# Mutating a minibinder against a UspA domain protein

The target was a UspA domain protein from Desulfovibrionaceae.

Target sequence: MITVMEQSTPTMVAVRATDKLTDADYRDVWIPALEKAIGDGGKADALLFMDADFKGWEFKAMWDDAKFGLAHRKDFRRLAVVGGPDWVRWGVRLGELLMDCEVKLYPPEKLDQALEWIVA

The starting design was a helical minibinder of 69 residues.

Starting sequence: NEPFDFITVELRAALALDLTDDELDDIEDAIDEIEEMLMEHYPSRRGRRRVRRFIRRLRRMLRRKRAQQ

Folding the sequences together gives this model.
């Protein structure tokens, strides 16, 4: 499940990810919020908080994520990835090469630091 | 295997771009870093064999990309 966090602004989307993320989570929540923040040629900021009960992605959602990143690789200023299992960091290494923006990884206990950085 | 699937999806997306030689070298370095981290995470003899097979697959994807460009 993807839930938009109250810290979000018109140009920064912060979401909490819980359980297994699905195609519907991307189609109905994540992608619409990101597209709105990008708008007509602005650069958006995004924060993904993988909470303690995060259980990964279904395979279709992995492709939804990658395809959106590829299509919008120049439409972001900063991406923060907070928490999640260690193996997420391994894929994010490759995602950093895909995206034309600053990417930072934070452990879950540093969520507040990530929220400060993403708007700085 | 979800970690291998995630890494594979991210690599395929990055390789969809038109990449410079420096960017292809950066991807090769990232695959080397991923190999080190996977070997630490799966340290058993069976785990290391799985990691070696997986990394060979990623390196083949990169080699095919270099040949196309």
């Amino acid at each position: 499940m993807i839930t938009v966090m109250e810290q979000s602004t018109p140009t920064m989307v912060a979401v909490r990810a819980t359980d297994k993320l699905t195609d519907a989570d991307y189609r109905d929540v994540w992608i619409p919020a990101l597209e709105k923040a990008i708008g007509d040629g602005g650069k958006a900021d995004a924060l993904l908080f993988m909470d303690a009960d995060f259980k990964g992605w279904e395979f279709k959602a992995m492709w939804d994520d990658a395809k959106f990143g590829l299509a919008h690789r120049k439409d972001f200023r900063r991406l923060a990835v907070v928490g999640g299992p260690d193996w997420v960091r391994w894929g994010v290494r490759l995602g950093e090469l895909l995206m034309d923006c600053e990417v930072k990884l934070y452990p879950p206990e540093k969520l507040d630091q990530a929220l400060e950085w993403i708007v700085a | 295997n979800e970690p291998f699937d995630f890494i594979t999806v991210e690599l395929r997306a990055a390789l969809a771009l038109d990449l410079t030689d420096d960017e292809l070298d950066d991807i090769e370095d990232a695959i080397d870093e991923i190999e080190e981290m996977l070997m630490e995470h799966y340290p058993s003899r069976r785990g290391r064999r799985r990691v070696r097979r997986f990394i060979r697959r990623l390196r083949r994807m990169l080699r095919r990309k270099r040949a196309q460009q």

The site lay mainly on two helical stretches of the target, F59–L70 and D86–L98, rich in tryptophan and leucine and bordered by charged residues and loops. All structures and binding outcomes here were computed, and none was measured. Each mutant was made from the running best design and compared with it.

## Helix 1 and the target's aromatic patch

The first mutation, E10I, replaced a binder glutamate that lay against target G91 and L94, near the like-charged D65. The mutant was a poorer predicted binder. Isoleucine kept the packing without the repulsion, but binder L17 lost target L70 and L98, and binder E2 lost its salt bridge to target K20, which may have outweighed any gain.

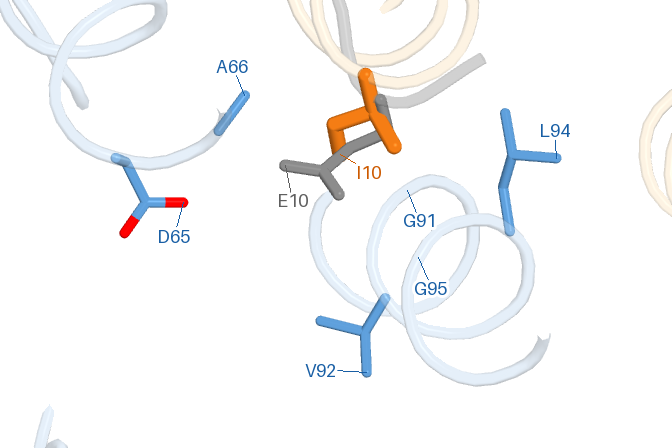
E10I near target D65, G91 and L94, with the old side chain gray, the new one orange and target residues blue. In every panel, a dashed line is a polar contact in that particular model; the discussion ignores those that don't recur across predictions.

F6I and V9I were made together. Binder F6 had nestled among target W57, M62, W87, V88 and G91, and V9 against F59, M62 and W63. The pair was strongly disfavored by the calculation. I9 kept the valine's partners, whereas I6 no longer reached target V88 or G91.

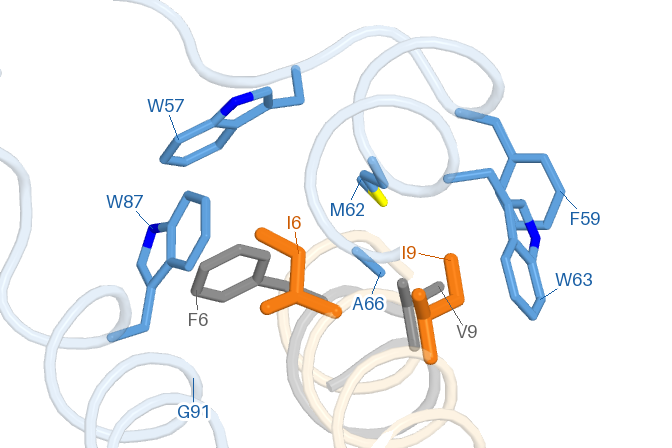
F6I and V9I with target W57, F59, M62, W63 and W87.

E2V removed a glutamate that formed a salt bridge with target K20, hydrogen-bonded to the W57 backbone and touched M62 and W87. It ranked far worse. Valine retained only W87, and the loss of polar anchoring was a likely cause.

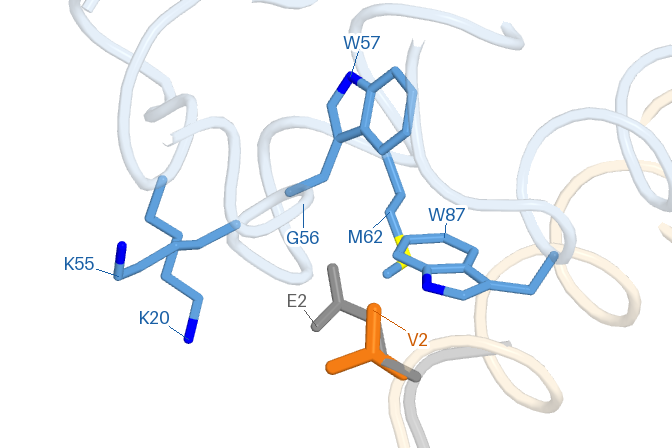
E2V beside target K20, W57, M62 and W87.

F6I alone again changed the ring seated between target W57 and G91. Its predicted effect was negative, though milder than the pair's, implying that V9I had added to the cost. Isoleucine again missed target V88 and G91, probably filling the pocket less well than phenylalanine.

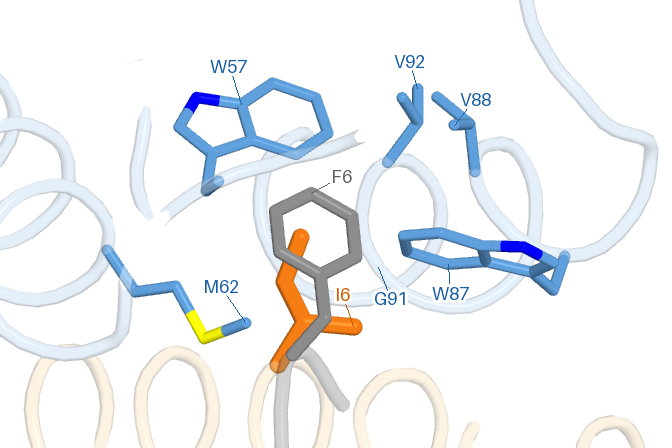
F6I among target W57, M62, W87, V88 and G91.

## Helix 2 at target W90

L38M altered a leucine resting on target W90. The mutant was a better predicted binder and became the running best. Methionine also lay on W90, while binder E23 gained a salt bridge to target R73 and contact with L97. The flexible side chain may have let the helices settle differently, although binder E2 lost target K20 and binder F6 lost V88 and G91.

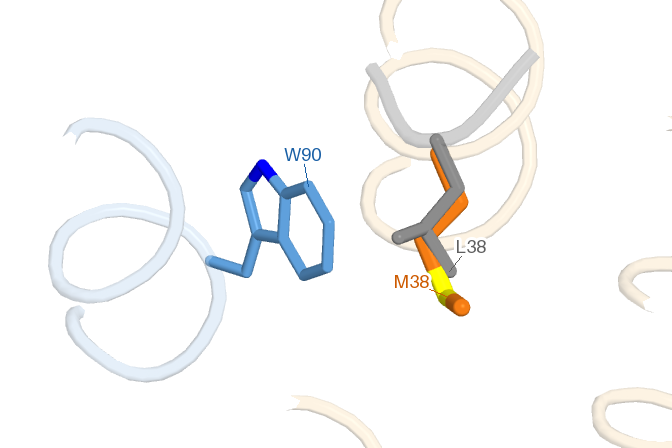
L38M against target W90.

M38K put a charge at the same position on target W90. It was predicted to be very harmful. Lysine still touched the ring, but binder E23 lost its new partners. Since leucine and methionine both fared better, the spot appeared to prefer an uncharged, hydrophobic side chain.

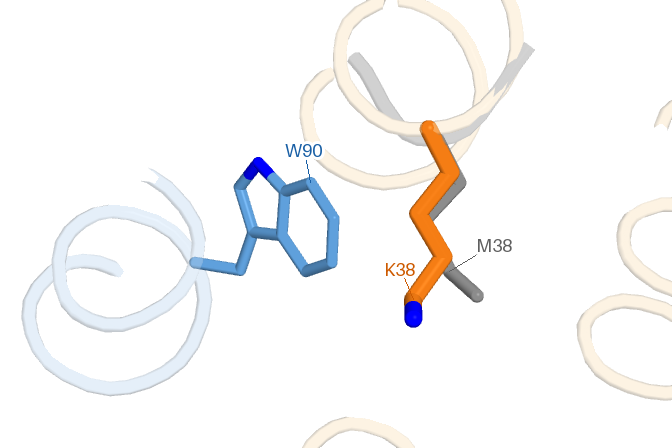
M38K against target W90.

## The polar rim and the flank of helix 1

E2D and E33Q changed the glutamate bonded to the target W57 backbone and the one paired with target R93. This mutant ranked far worse. The shorter D2 made no stable contact, though binder N1 took over the backbone bond, and Q33 held target R93 by a hydrogen bond only. Either change could have been responsible.

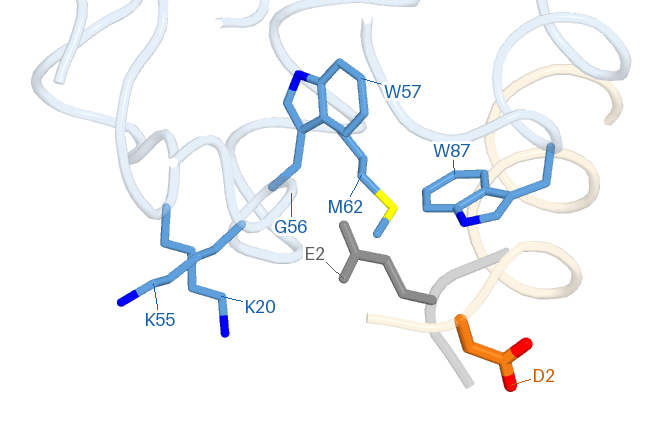
E2D near target G56, W57, M62 and W87.

R12K exchanged an arginine lying on target W63 for another long cation. The mutation was predicted to be harmless but brought no gain, so it was not retained. Lysine also lay on W63, suggesting that the guanidinium group was dispensable.

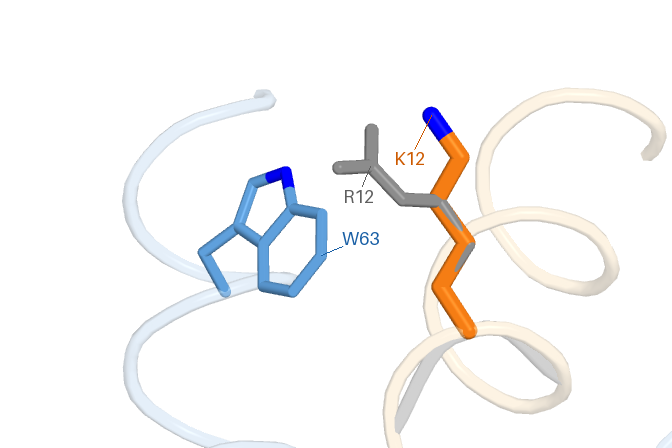
R12K beside target W63.

L11K replaced a leucine in contact with target L94. The mutant was a much poorer predicted binder, and its position on the target could not be modelled reliably. A charge may have disturbed hydrophobic packing with the target or within the binder.

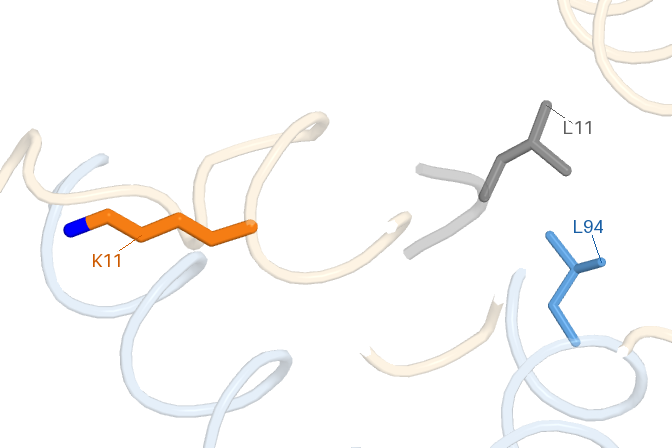
L11K near target L94, with the mutant overlaid on the earlier design's pose.

E33K reversed the charge paired with target R93. The predicted effect was negative. Lysine found no lasting partner, as expected for a cation facing an arginine, and binder E23 and I27 lost target L97.

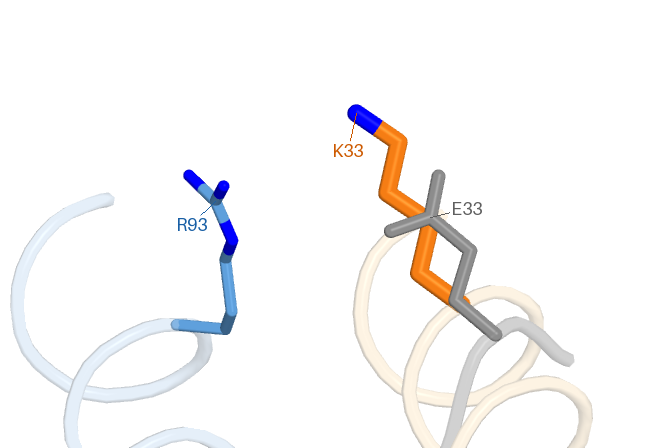
E33K opposite target R93.

R12F offered target W63 an aromatic ring in place of the arginine. It ranked about level with the running best, which stayed unchanged. Phenylalanine touched W63 as arginine and lysine had, so this position seemed to accept varied large side chains.

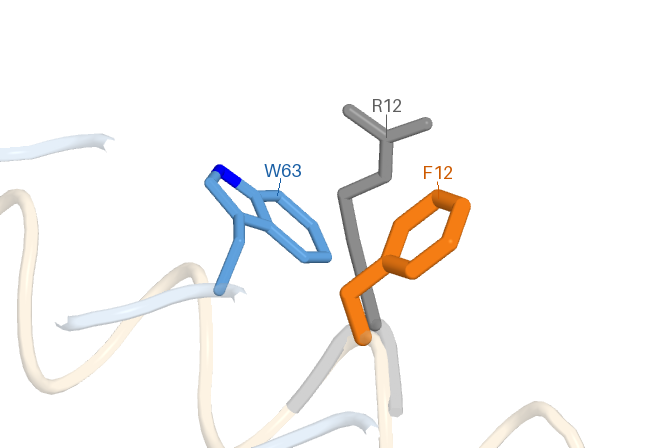
R12F beside target W63.

L11N substituted a small, neutral amide for the leucine on target L94. It was heavily disfavored by the calculation, and no dependable binding arrangement emerged. Together with L11K, this pointed to lost hydrophobicity rather than charge alone.

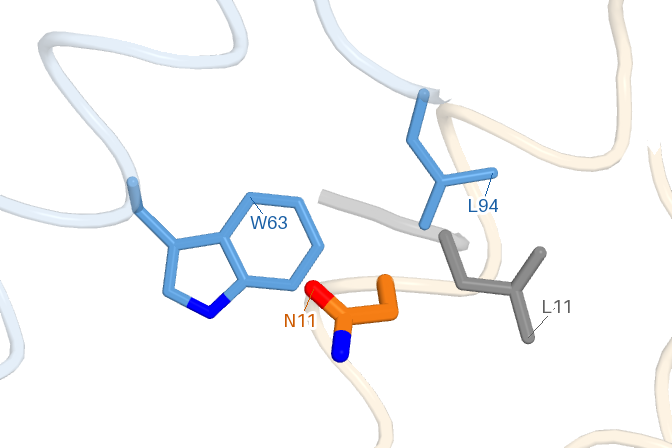
L11N near target W63 and L94, overlaid on the earlier design's pose.

E2V was then combined with I7S, changing both the glutamate at the target W57 backbone and an isoleucine on target W90. The mutant ranked far worse and could not be placed with confidence. E2V alone had been very costly in the starting design, so the serine's share remained unknown.

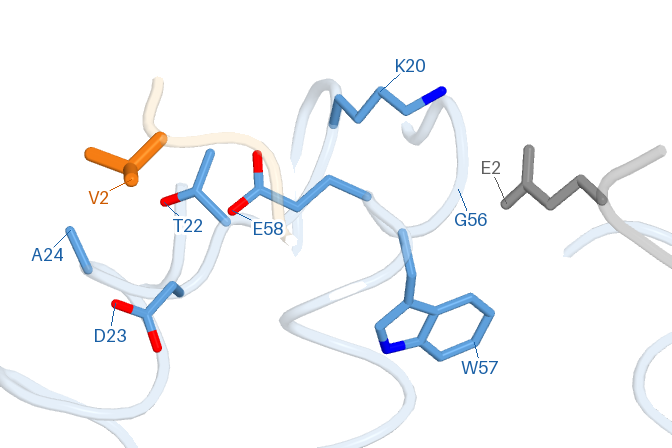
E2V near target K20, G56 and W57, overlaid on the earlier design's pose.

## The target's leucine patch and its surroundings

A14M enlarged an alanine that only grazed target L98. It was predicted to be helpful and joined L38M in the running best. Methionine reached target L70, L94, L97 and L98, apparently filling a hydrophobic hollow that alanine had left open.

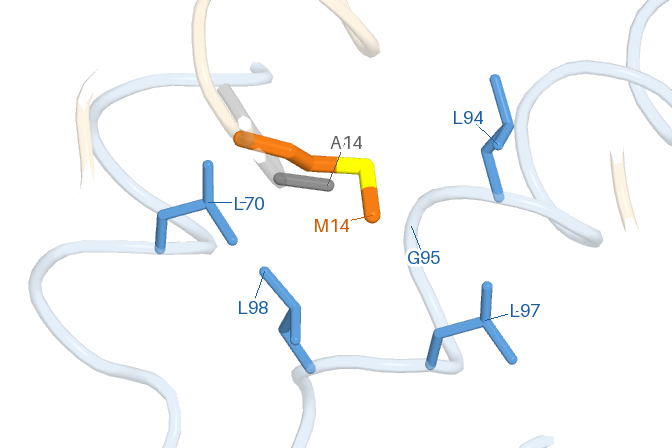
A14M among target L70, L94, L97 and L98.

A13R and D26S changed an alanine just brushing target W63, A66 and L70, and an aspartate resting on target L97. The mutant was a poorer predicted binder. R13 lay against target A66 and L70, but binder M14 lost L70, and S26 scarcely reached L97. Crowding by the arginine and lost packing at the serine were both plausible causes.

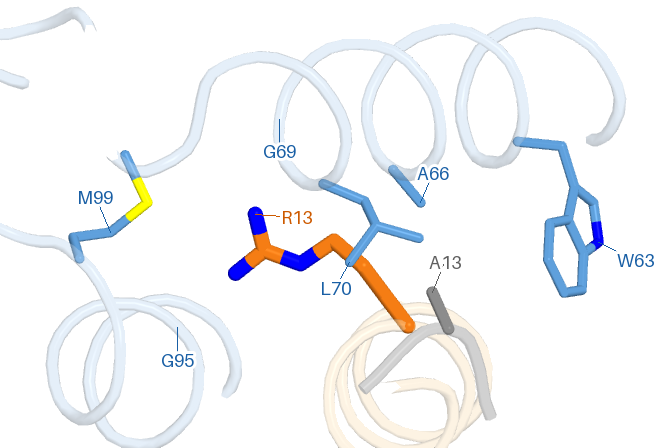
A13R near target W63, A66 and L70.

I7W and L17M replaced residues touching target W90 and L70, respectively. Their joint predicted effect was strongly negative. Yet W7 added target G91, L94 and a hydrogen bond to the W87 backbone, and M17 added target R73. Binder F6 lost target V88, but the contacts did not readily explain so large a decline.

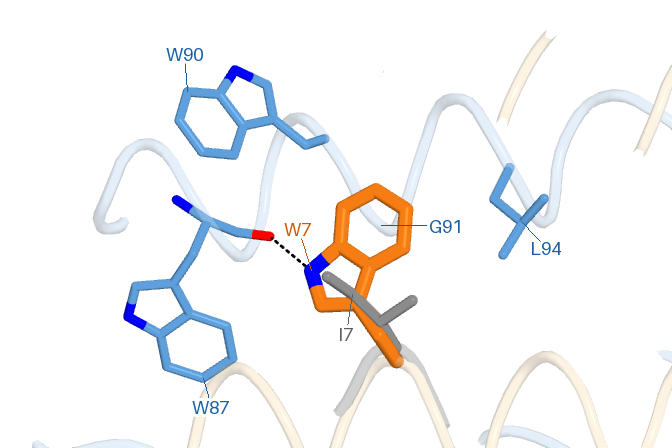
I7W among target W87, W90, G91 and L94.

A13V and M37D altered the alanine at the edge of target W63, A66 and L70, and a methionine on target W90. The pair was favored by the calculation and was kept. V13 packed against all three neighbors, while D37 stayed on target W90, hydrogen-bonded to it and formed a salt bridge with target R89. Both looked complementary, but neither was tested alone.

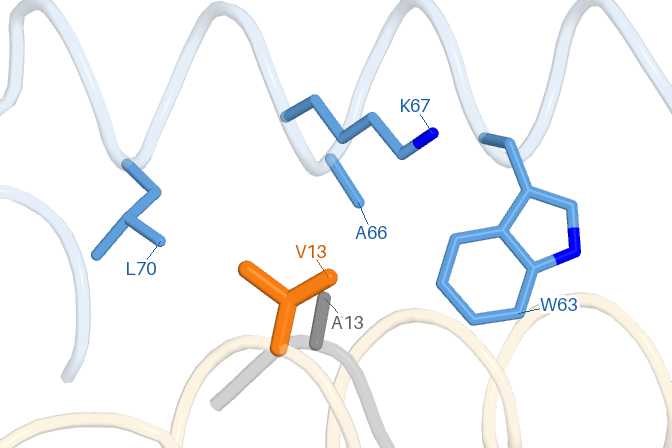
A13V against target W63, A66 and L70.

## The whole interface

The best design carried A13V, A14M, M37D and L38M. It was a far better predicted binder than the starting design, and its interface was modelled with confidence.

Final sequence: NEPFDFITVELRVMLALDLTDDELDDIEDAIDEIEEDMMEHYPSRRGRRRVRRFIRRLRRMLRRKRAQQ

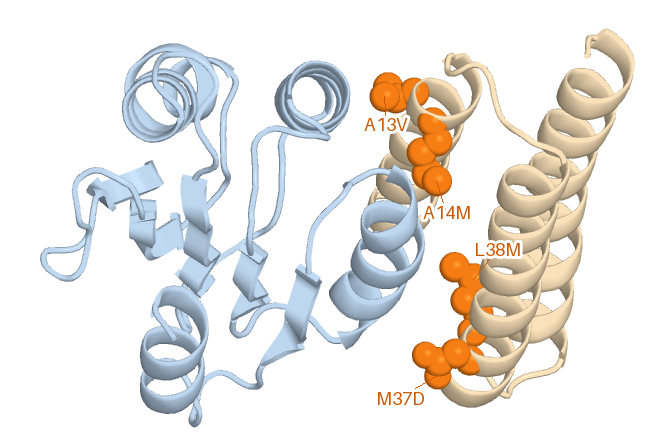
The final complex, with the target pale blue, the binder pale orange and side chains differing from the start as orange spheres.

## What the target wanted from a binder

The predictions favored a hydrophobic center: an aromatic ring at binder position 6 between target W57, M62 and W87, leucine at 11 near target L94, and methionine at 14 in the target's leucine patch. Valine at 9, near target W63, was preferred to isoleucine in the one context tested, and valine at 13 was supported only as part of a pair. Target W90 was covered by binder I7, I34 and their neighbors, with methionine favored at 38.

At the edges, the calculation favored glutamate at binder position 2 for the target W57 backbone and at 33 for target R93, and probably aspartate at 37 for target R89. Binder position 10 ranked better as glutamate than isoleucine, while 12 accepted arginine, lysine or phenylalanine. The changes to avoid, by these predictions, were polar residues at 11, lysine at 33 or 38, valine at 2 and isoleucine at 6. Extra contacts alone did not ensure a better predicted binder.